The target was the bacterial addiction module antidote protein of the HigA family.

Target sequence: MSKQPKNPFHPGEMLLEEFLEPKGMTQAEFARQLGWTKARLNELIRGKRGITAESALDLADALGTSPKLWMNLQATYDLDRAISARNVA

Starting binder sequence: MSERTRRAIEVLRRVAKERDGTFDELVAKARRELPGITLEELAERERSFLGSRLLEHLLETINGPATEADRLAAAKAFLRRAARLLEEEAA

Predicted starting complex, target first:
Amino acid sequence: MSKQPKNPFHPGEMLLEEFLEPKGMTQAEFARQLGWTKARLNELIRGKRGITAESALDLADALGTSPKLWMNLQATYDLDRAISARNVA
Amino acid sequence: MSERTRRAIEVLRRVAKERDGTFDELVAKARRELPGITLEELAERERSFLGSRLLEHLLETINGPATEADRLAAAKAFLRRAARLLEEEAA
């Protein structure tokens, strides 16, 4: 019981905290830039929607990152969730 | 919470929010100002305490052949999440 899993870091947190907030960009503005609904973007930011390859390409184009950044964060998140689920007693 | 841990959290959050500077400057500042804790130790503590490899992955991006934009984003995320880790450990 000394280790207790916390919500694993979802890539949506990086998007919000490292890209949108520093630029003062709203979710509505960014969703429009991506060609996404605001709801789709909000679900990603809240961790309710995962990053697919198509989403990673869209994010990379809009933000000037590589798509690998986003795919690797998603893969790490998925693995952390699976490990946490196996370790809960 | 120890005063050393409180200072580490303050450094991590402040450096993560700096608007100007290159990737190298941001990482060097964090390493210089952290009180007796390395970035590598923070990644190890995350694995031990939470069973998570996020900080390890971010550090690999920071040190690897990623673009400058990726490395900067990874560095800022690392610093913010490490601060959260230290708070969770102290709770």

Nothing was measured in the lab: all structures were computed, and each effect was judged by how a prediction model scored the interface.

The first round made two substitutions in the binder, L50G and A69V, and predicted affinity was higher than for the starting design. In helix 5, A69 had only grazed target G64, whereas V69 packed against target F19, G64 and T65. Loop position 50 stayed in marginal contact with the target's N-terminal segment. Elsewhere, binder A77 gained packing on target M14, and binder R81 a hydrogen bond to the backbone of target N7. Valine plausibly filled a hydrophobic space, although neither substitution was tested alone. Both were carried forward.

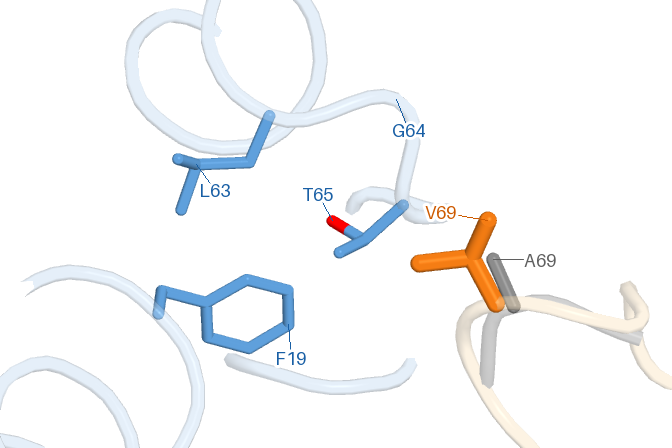
A69V beside target F19, L63, G64 and T65, with the old side chain in gray, the new one in orange and target residues in blue. Each close-up shows one of several predicted models, with close polar atoms joined by dashes; the text goes by what most predictions agree on, which may be fewer bonds.

Round 2 introduced D70I in helix 5, and the variant scored far below the best design so far. D70 had hydrogen-bonded to both the side chain and backbone of target S66 while resting against target L69. Isoleucine's side chain cannot form such bonds, which probably explains why the variant could not be placed on the target with confidence. D70 was retained.

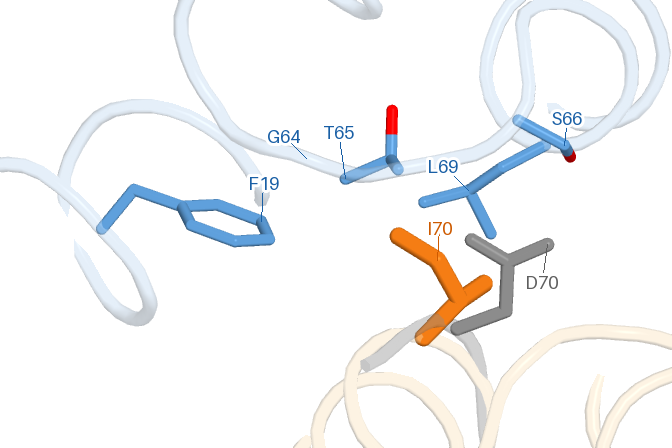
D70I laid onto the earlier design's pose, near target T65, S66 and L69.

In round 3, V69S was expected to reduce affinity and was dropped. Valine's packing against target F19, G64 and T65 dwindled to glancing contacts, and binder A73 lost its packing on target M14. A small polar side chain appeared to cover this patch less well than valine.

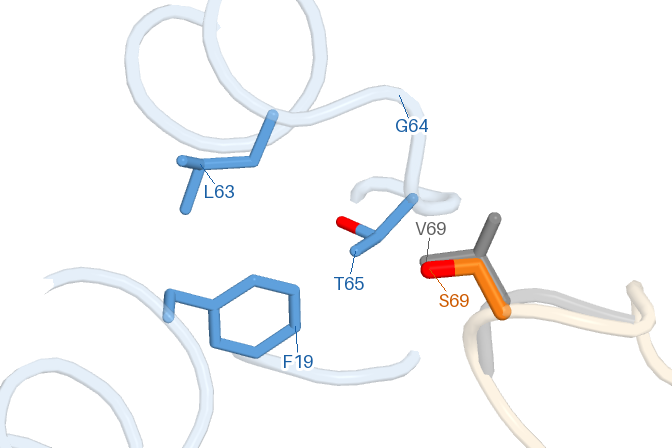
V69S with target F19, L63, G64 and T65.

Round 4 paired L54S with H57D in helix 4 and left predicted affinity about the same. L54 had packed against target F9 and T76, while S54 hydrogen-bonded to target D80. H57 had rested on target N72, while D57 packed against target T76 and hydrogen-bonded to it. Binder L58 also settled onto target F9. The new contacts may have offset those lost, and the pair was not adopted.

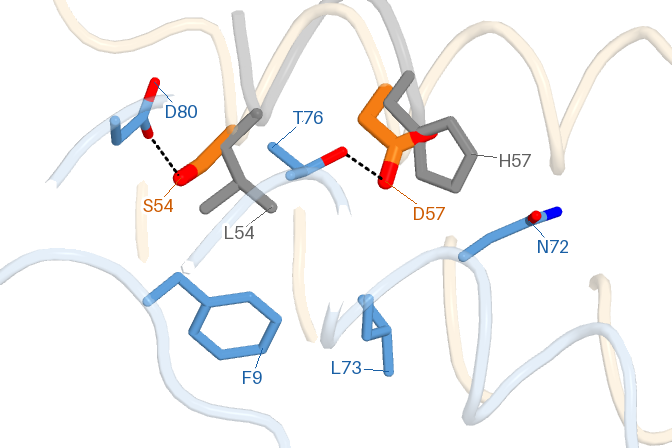
L54S and H57D with target F9, N72, L73, T76 and D80.

With R53F and A73L in round 5, predicted affinity was lower. In the loop, R53 had only brushed the target, whereas F53 lay against target I83 and made a backbone hydrogen bond to target D80. In helix 5, A73 had packed against target M14 and F19, but L73 kept only F19. Binder R81 also lost its bond to target N7. Leucine may have been too bulky, though the two effects were not separated. Both substitutions were discarded.

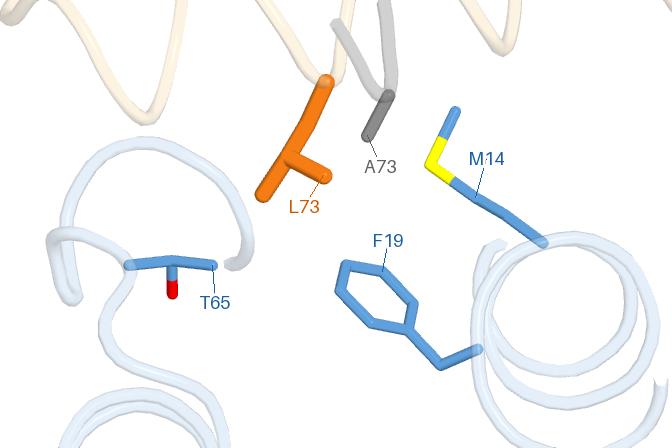
A73L beside target M14, F19 and T65.

Round 6 tested L54Y, which scored below the best design so far. Tyrosine preserved the contact with target F9 but packed against target L73 in place of T76. The larger ring may have fitted less comfortably between helix 4 and the target, and leucine stayed.

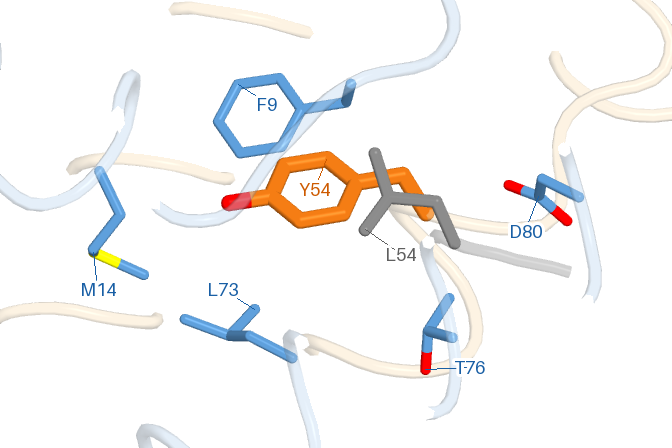
L54Y among target F9, M14, L73, T76 and D80.

The loop substitution G50P lowered predicted affinity in round 7. G50 had lightly touched target K3, Q4 and P5, whereas P50 lay against N87, near the other end of the target chain. This suggested a shifted pose, perhaps because proline restricted a backbone that glycine had left flexible. Glycine was kept.

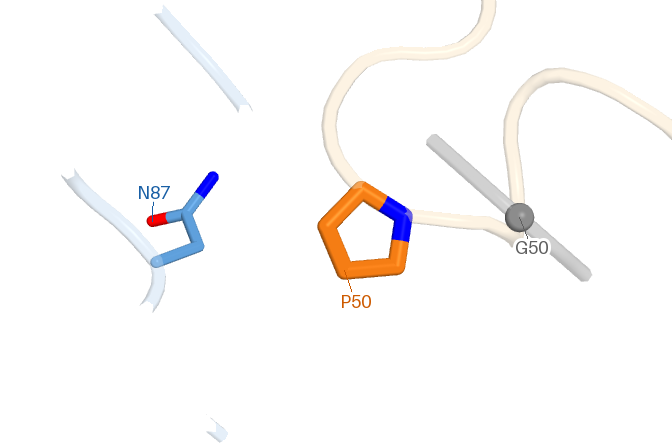
G50P near target N87, with the old binder laid onto the new pose.

Round 8 combined G51D and R81V, a pair expected to reduce affinity. Loop residue D51 packed against target I83, which glycine had only skimmed. In helix 5, V81 still reached target F9 but lacked arginine's hydrogen bond to the backbone of target N7, and binder A77 lost its packing on target M14. These losses may have outweighed the new loop contact, and neither substitution was retained.

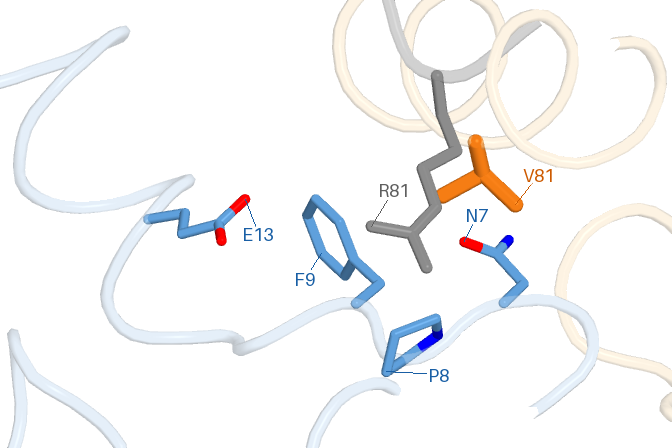
R81V with target N7, P8, F9 and E13.

In round 9, R84Q scored about level with the best design so far. R84, in helix 5, had formed a salt bridge with target E13, while glutamine made no persistent contact. That bridge seemed to contribute little, as is common for charge pairs exposed to water. Arginine remained in place.

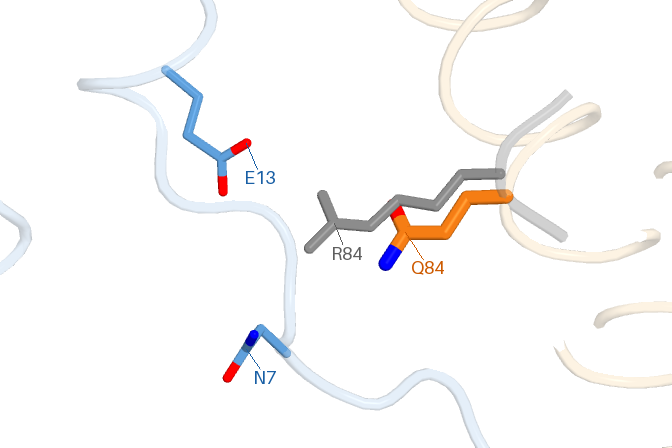
R84Q near target N7 and E13.

Round 10 made the single substitution A73M, and predicted affinity fell. Methionine kept alanine's contacts with target M14 and F19 and added target L69, while binder R80 gained packing on target E18. However, binder H57 no longer packed against target N72, nor binder V69 against target F19. The longer side chain probably displaced its neighbors in a space that alanine already filled. A73 was kept.

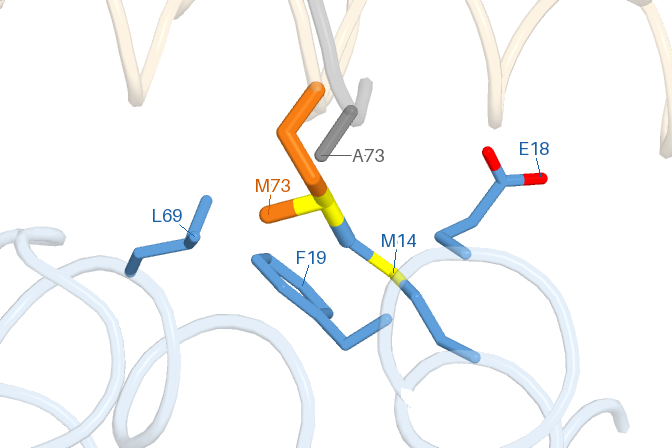
A73M among target M14, E18, F19 and L69.

T67P, in round 11, was expected to enhance affinity. In the loop before helix 5, threonine had only grazed target G64 and S66, whereas proline packed against S66, the target residue engaged by binder D70. Proline may also have stiffened the entry to the helix. This variant became the best design so far.

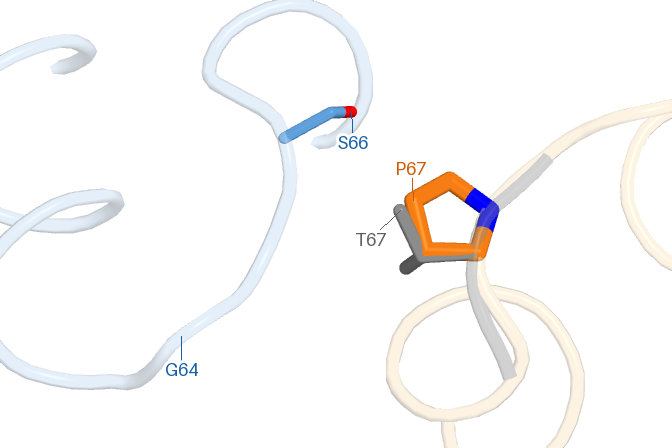
T67P beside target G64 and S66.

Round 12 placed V69P and A73V in helix 5, and predicted affinity was much lower. V69 had packed against target F19 and T65, but P69 made only faint contact with target G64 and T65. V73 kept target F19 and exchanged target M14 for L69. Binder P67 lost its packing on target S66, and binder R81 its bond to target N7. An altered helix start, extra bulk at position 73 or both may have unseated the helix. The pair was rejected.

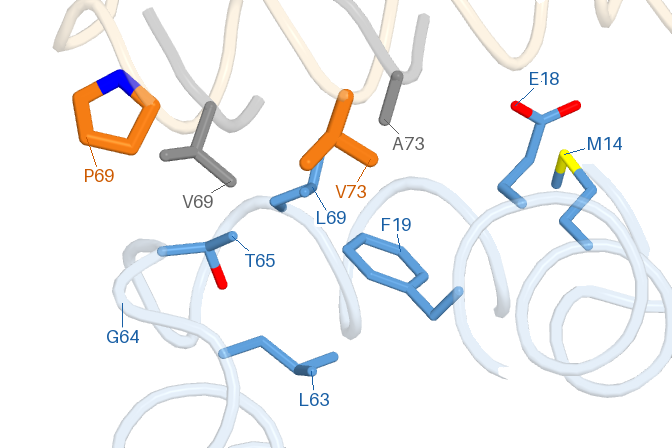
V69P and A73V with target M14, F19, G64, T65 and L69.

In round 13, L58I with V69L scored far below the best design so far and was set aside. In helix 4, L58 had lightly touched target M14 and L73, while I58 had no lasting contact. Binder L69 kept valine's packing against target F19 and T65 and added G64, but binder A77 came away from target M14. These modest changes did not explain the size of the drop.

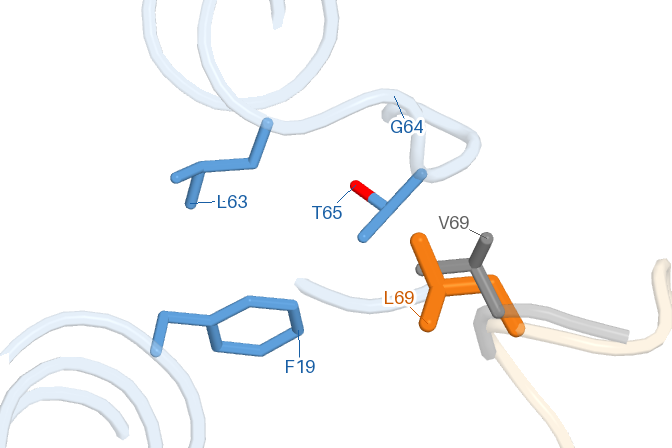
V69L with target F19, L63, G64 and T65.

Round 14 brought L54I and L58Q into helix 4 and sharply reduced predicted affinity. L54 had packed against target F9 and T76, and L58 had skimmed target M14 and L73. The variant gave no reliable pose, so its contacts could not be compared. Branching near the backbone at position 54 or polarity at position 58 might have disturbed the helix. Both leucines stayed.

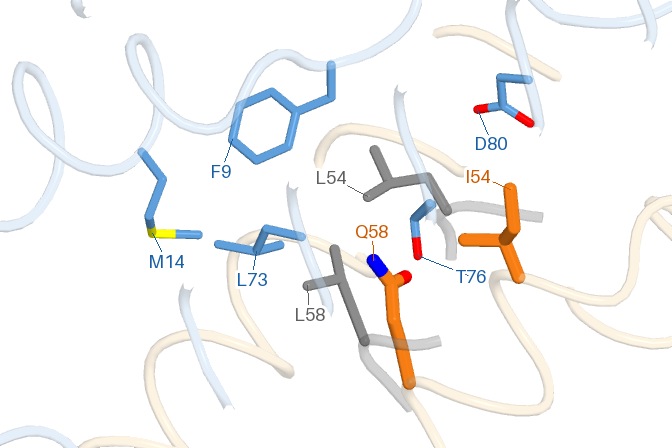
L54I and L58Q with target F9, M14, L73, T76 and D80.

Predicted affinity was essentially unchanged by R53K and E88Q in round 15. Loop residue R53 had made a backbone hydrogen bond to target D80, which K53 lacked. In helix 5, E88 had packed against target K6, which Q88 only brushed. Binder D70 gained packing on target T65. The lost contacts appeared dispensable, but the pair was not carried forward.

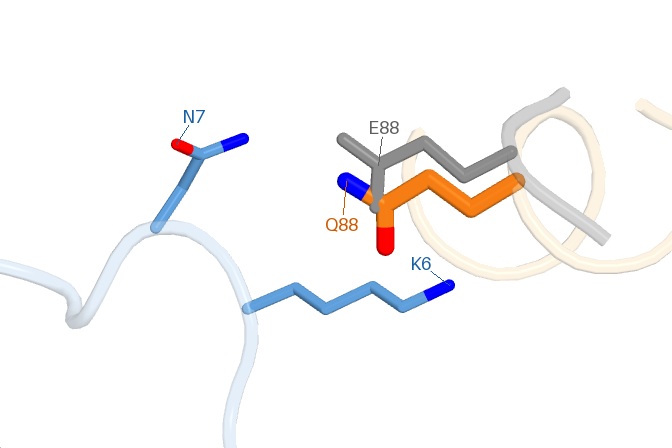
E88Q near target K6 and N7.

Round 16 tested R81I and E89P, which together were expected to reduce affinity greatly. Like valine earlier, I81 packed against target F9 without arginine's hydrogen bond to target N7. E89 had made no stable contact, and P89 scarcely reached target K3. The missing bond, a proline distorting the end of helix 5 or both could account for the result. Neither substitution was kept.

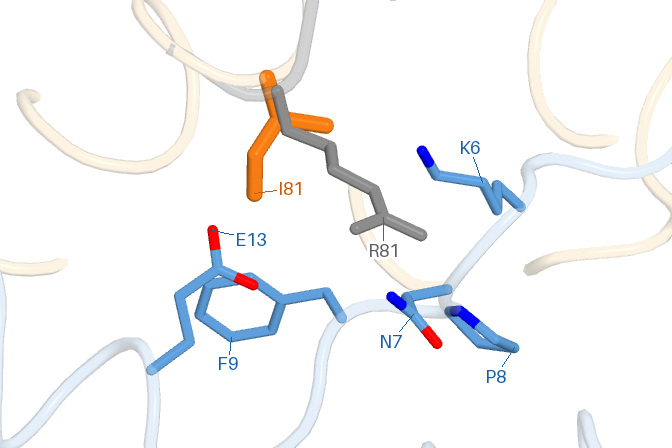
R81I with target K6, N7, P8, F9 and E13.

In round 17, F23A and L54S scored above the best design so far, and both were adopted. Position 23, in helix 2, made no sustained target contact before or after. S54 kept leucine's packing against target F9 but not T76. Binder L58 and A77 both gained packing on target F9, and A77 also on target E18. The smaller side chains may have let helices 4 and 5 settle closer. L54S had brought no gain alongside H57D, however, and neither substitution could be credited alone.

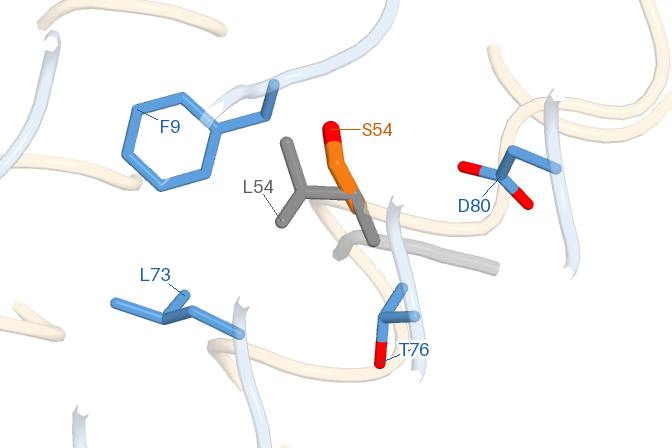
L54S with target F9, L73, T76 and D80.

Round 18 combined G50I with R80N, and predicted affinity was lower. G50 had grazed target Q4, while I50 made no consistent contact. In helix 5, the salt bridges from R80 to target E17 and E18 gave way to a hydrogen bond from N80 to E18. Losing positive charge beside this acidic patch was a plausible cause, as was losing the flexible loop glycine. The pair was dropped.

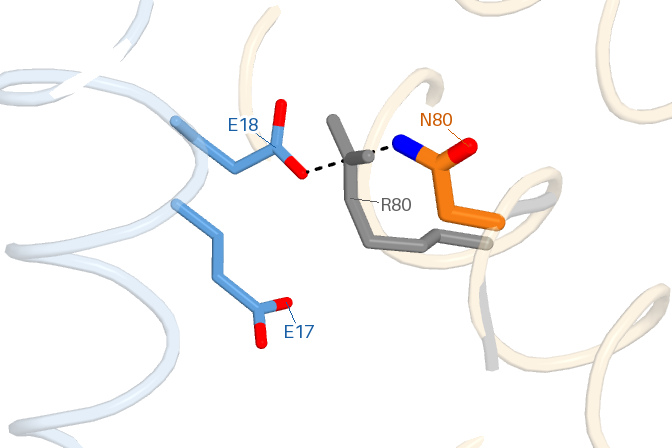
R80N beside target E17 and E18.

The best design overall came from round 17. It carried F23A, L50G, L54S, T67P and A69V, scored far above the starting design and had a confidently predicted interface.

Final binder sequence: MSERTRRAIEVLRRVAKERDGTADELVAKARRELPGITLEELAERERSFGGSRSLEHLLETINGPAPEVDRLAAAKAFLRRAARLLEEEAA

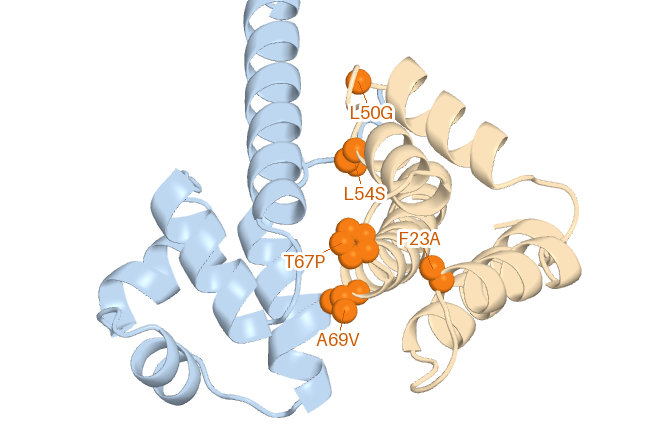
The final complex, with the target in pale blue, the binder in pale orange and side chains that differ from the start as orange spheres.

The predictions favored a binder that laid helices 4 and 5 closely over target F9, M14 and F19, with polar contacts on either side. At one end of helix 5, they favored proline at binder position 67, valine at 69 against target F19 and T65, and aspartate at 70 to hydrogen-bond with target S66. In the middle, alanine suited position 73, and binder A77 packed against target F9, M14 and E18. Further along, arginines at 80 and 81 appeared useful for reaching the target's glutamates and N7 backbone, although both were changed only in paired substitutions. The salt bridge from binder R84 mattered little. On helix 4, S54 and L58 met target F9, and H57 rested on target N72 and T76, while glycine suited loop position 50.

The predictions disfavored isoleucine at binder position 70, serine at 69, methionine at 73, tyrosine at 54 and proline at 50. Paired substitutions also cautioned against leucine or valine at 73, leucine or proline at 69, and replacing L58. Larger side chains often made new contacts in variants with lower predicted affinity, so a close fit appeared to matter more than added bulk.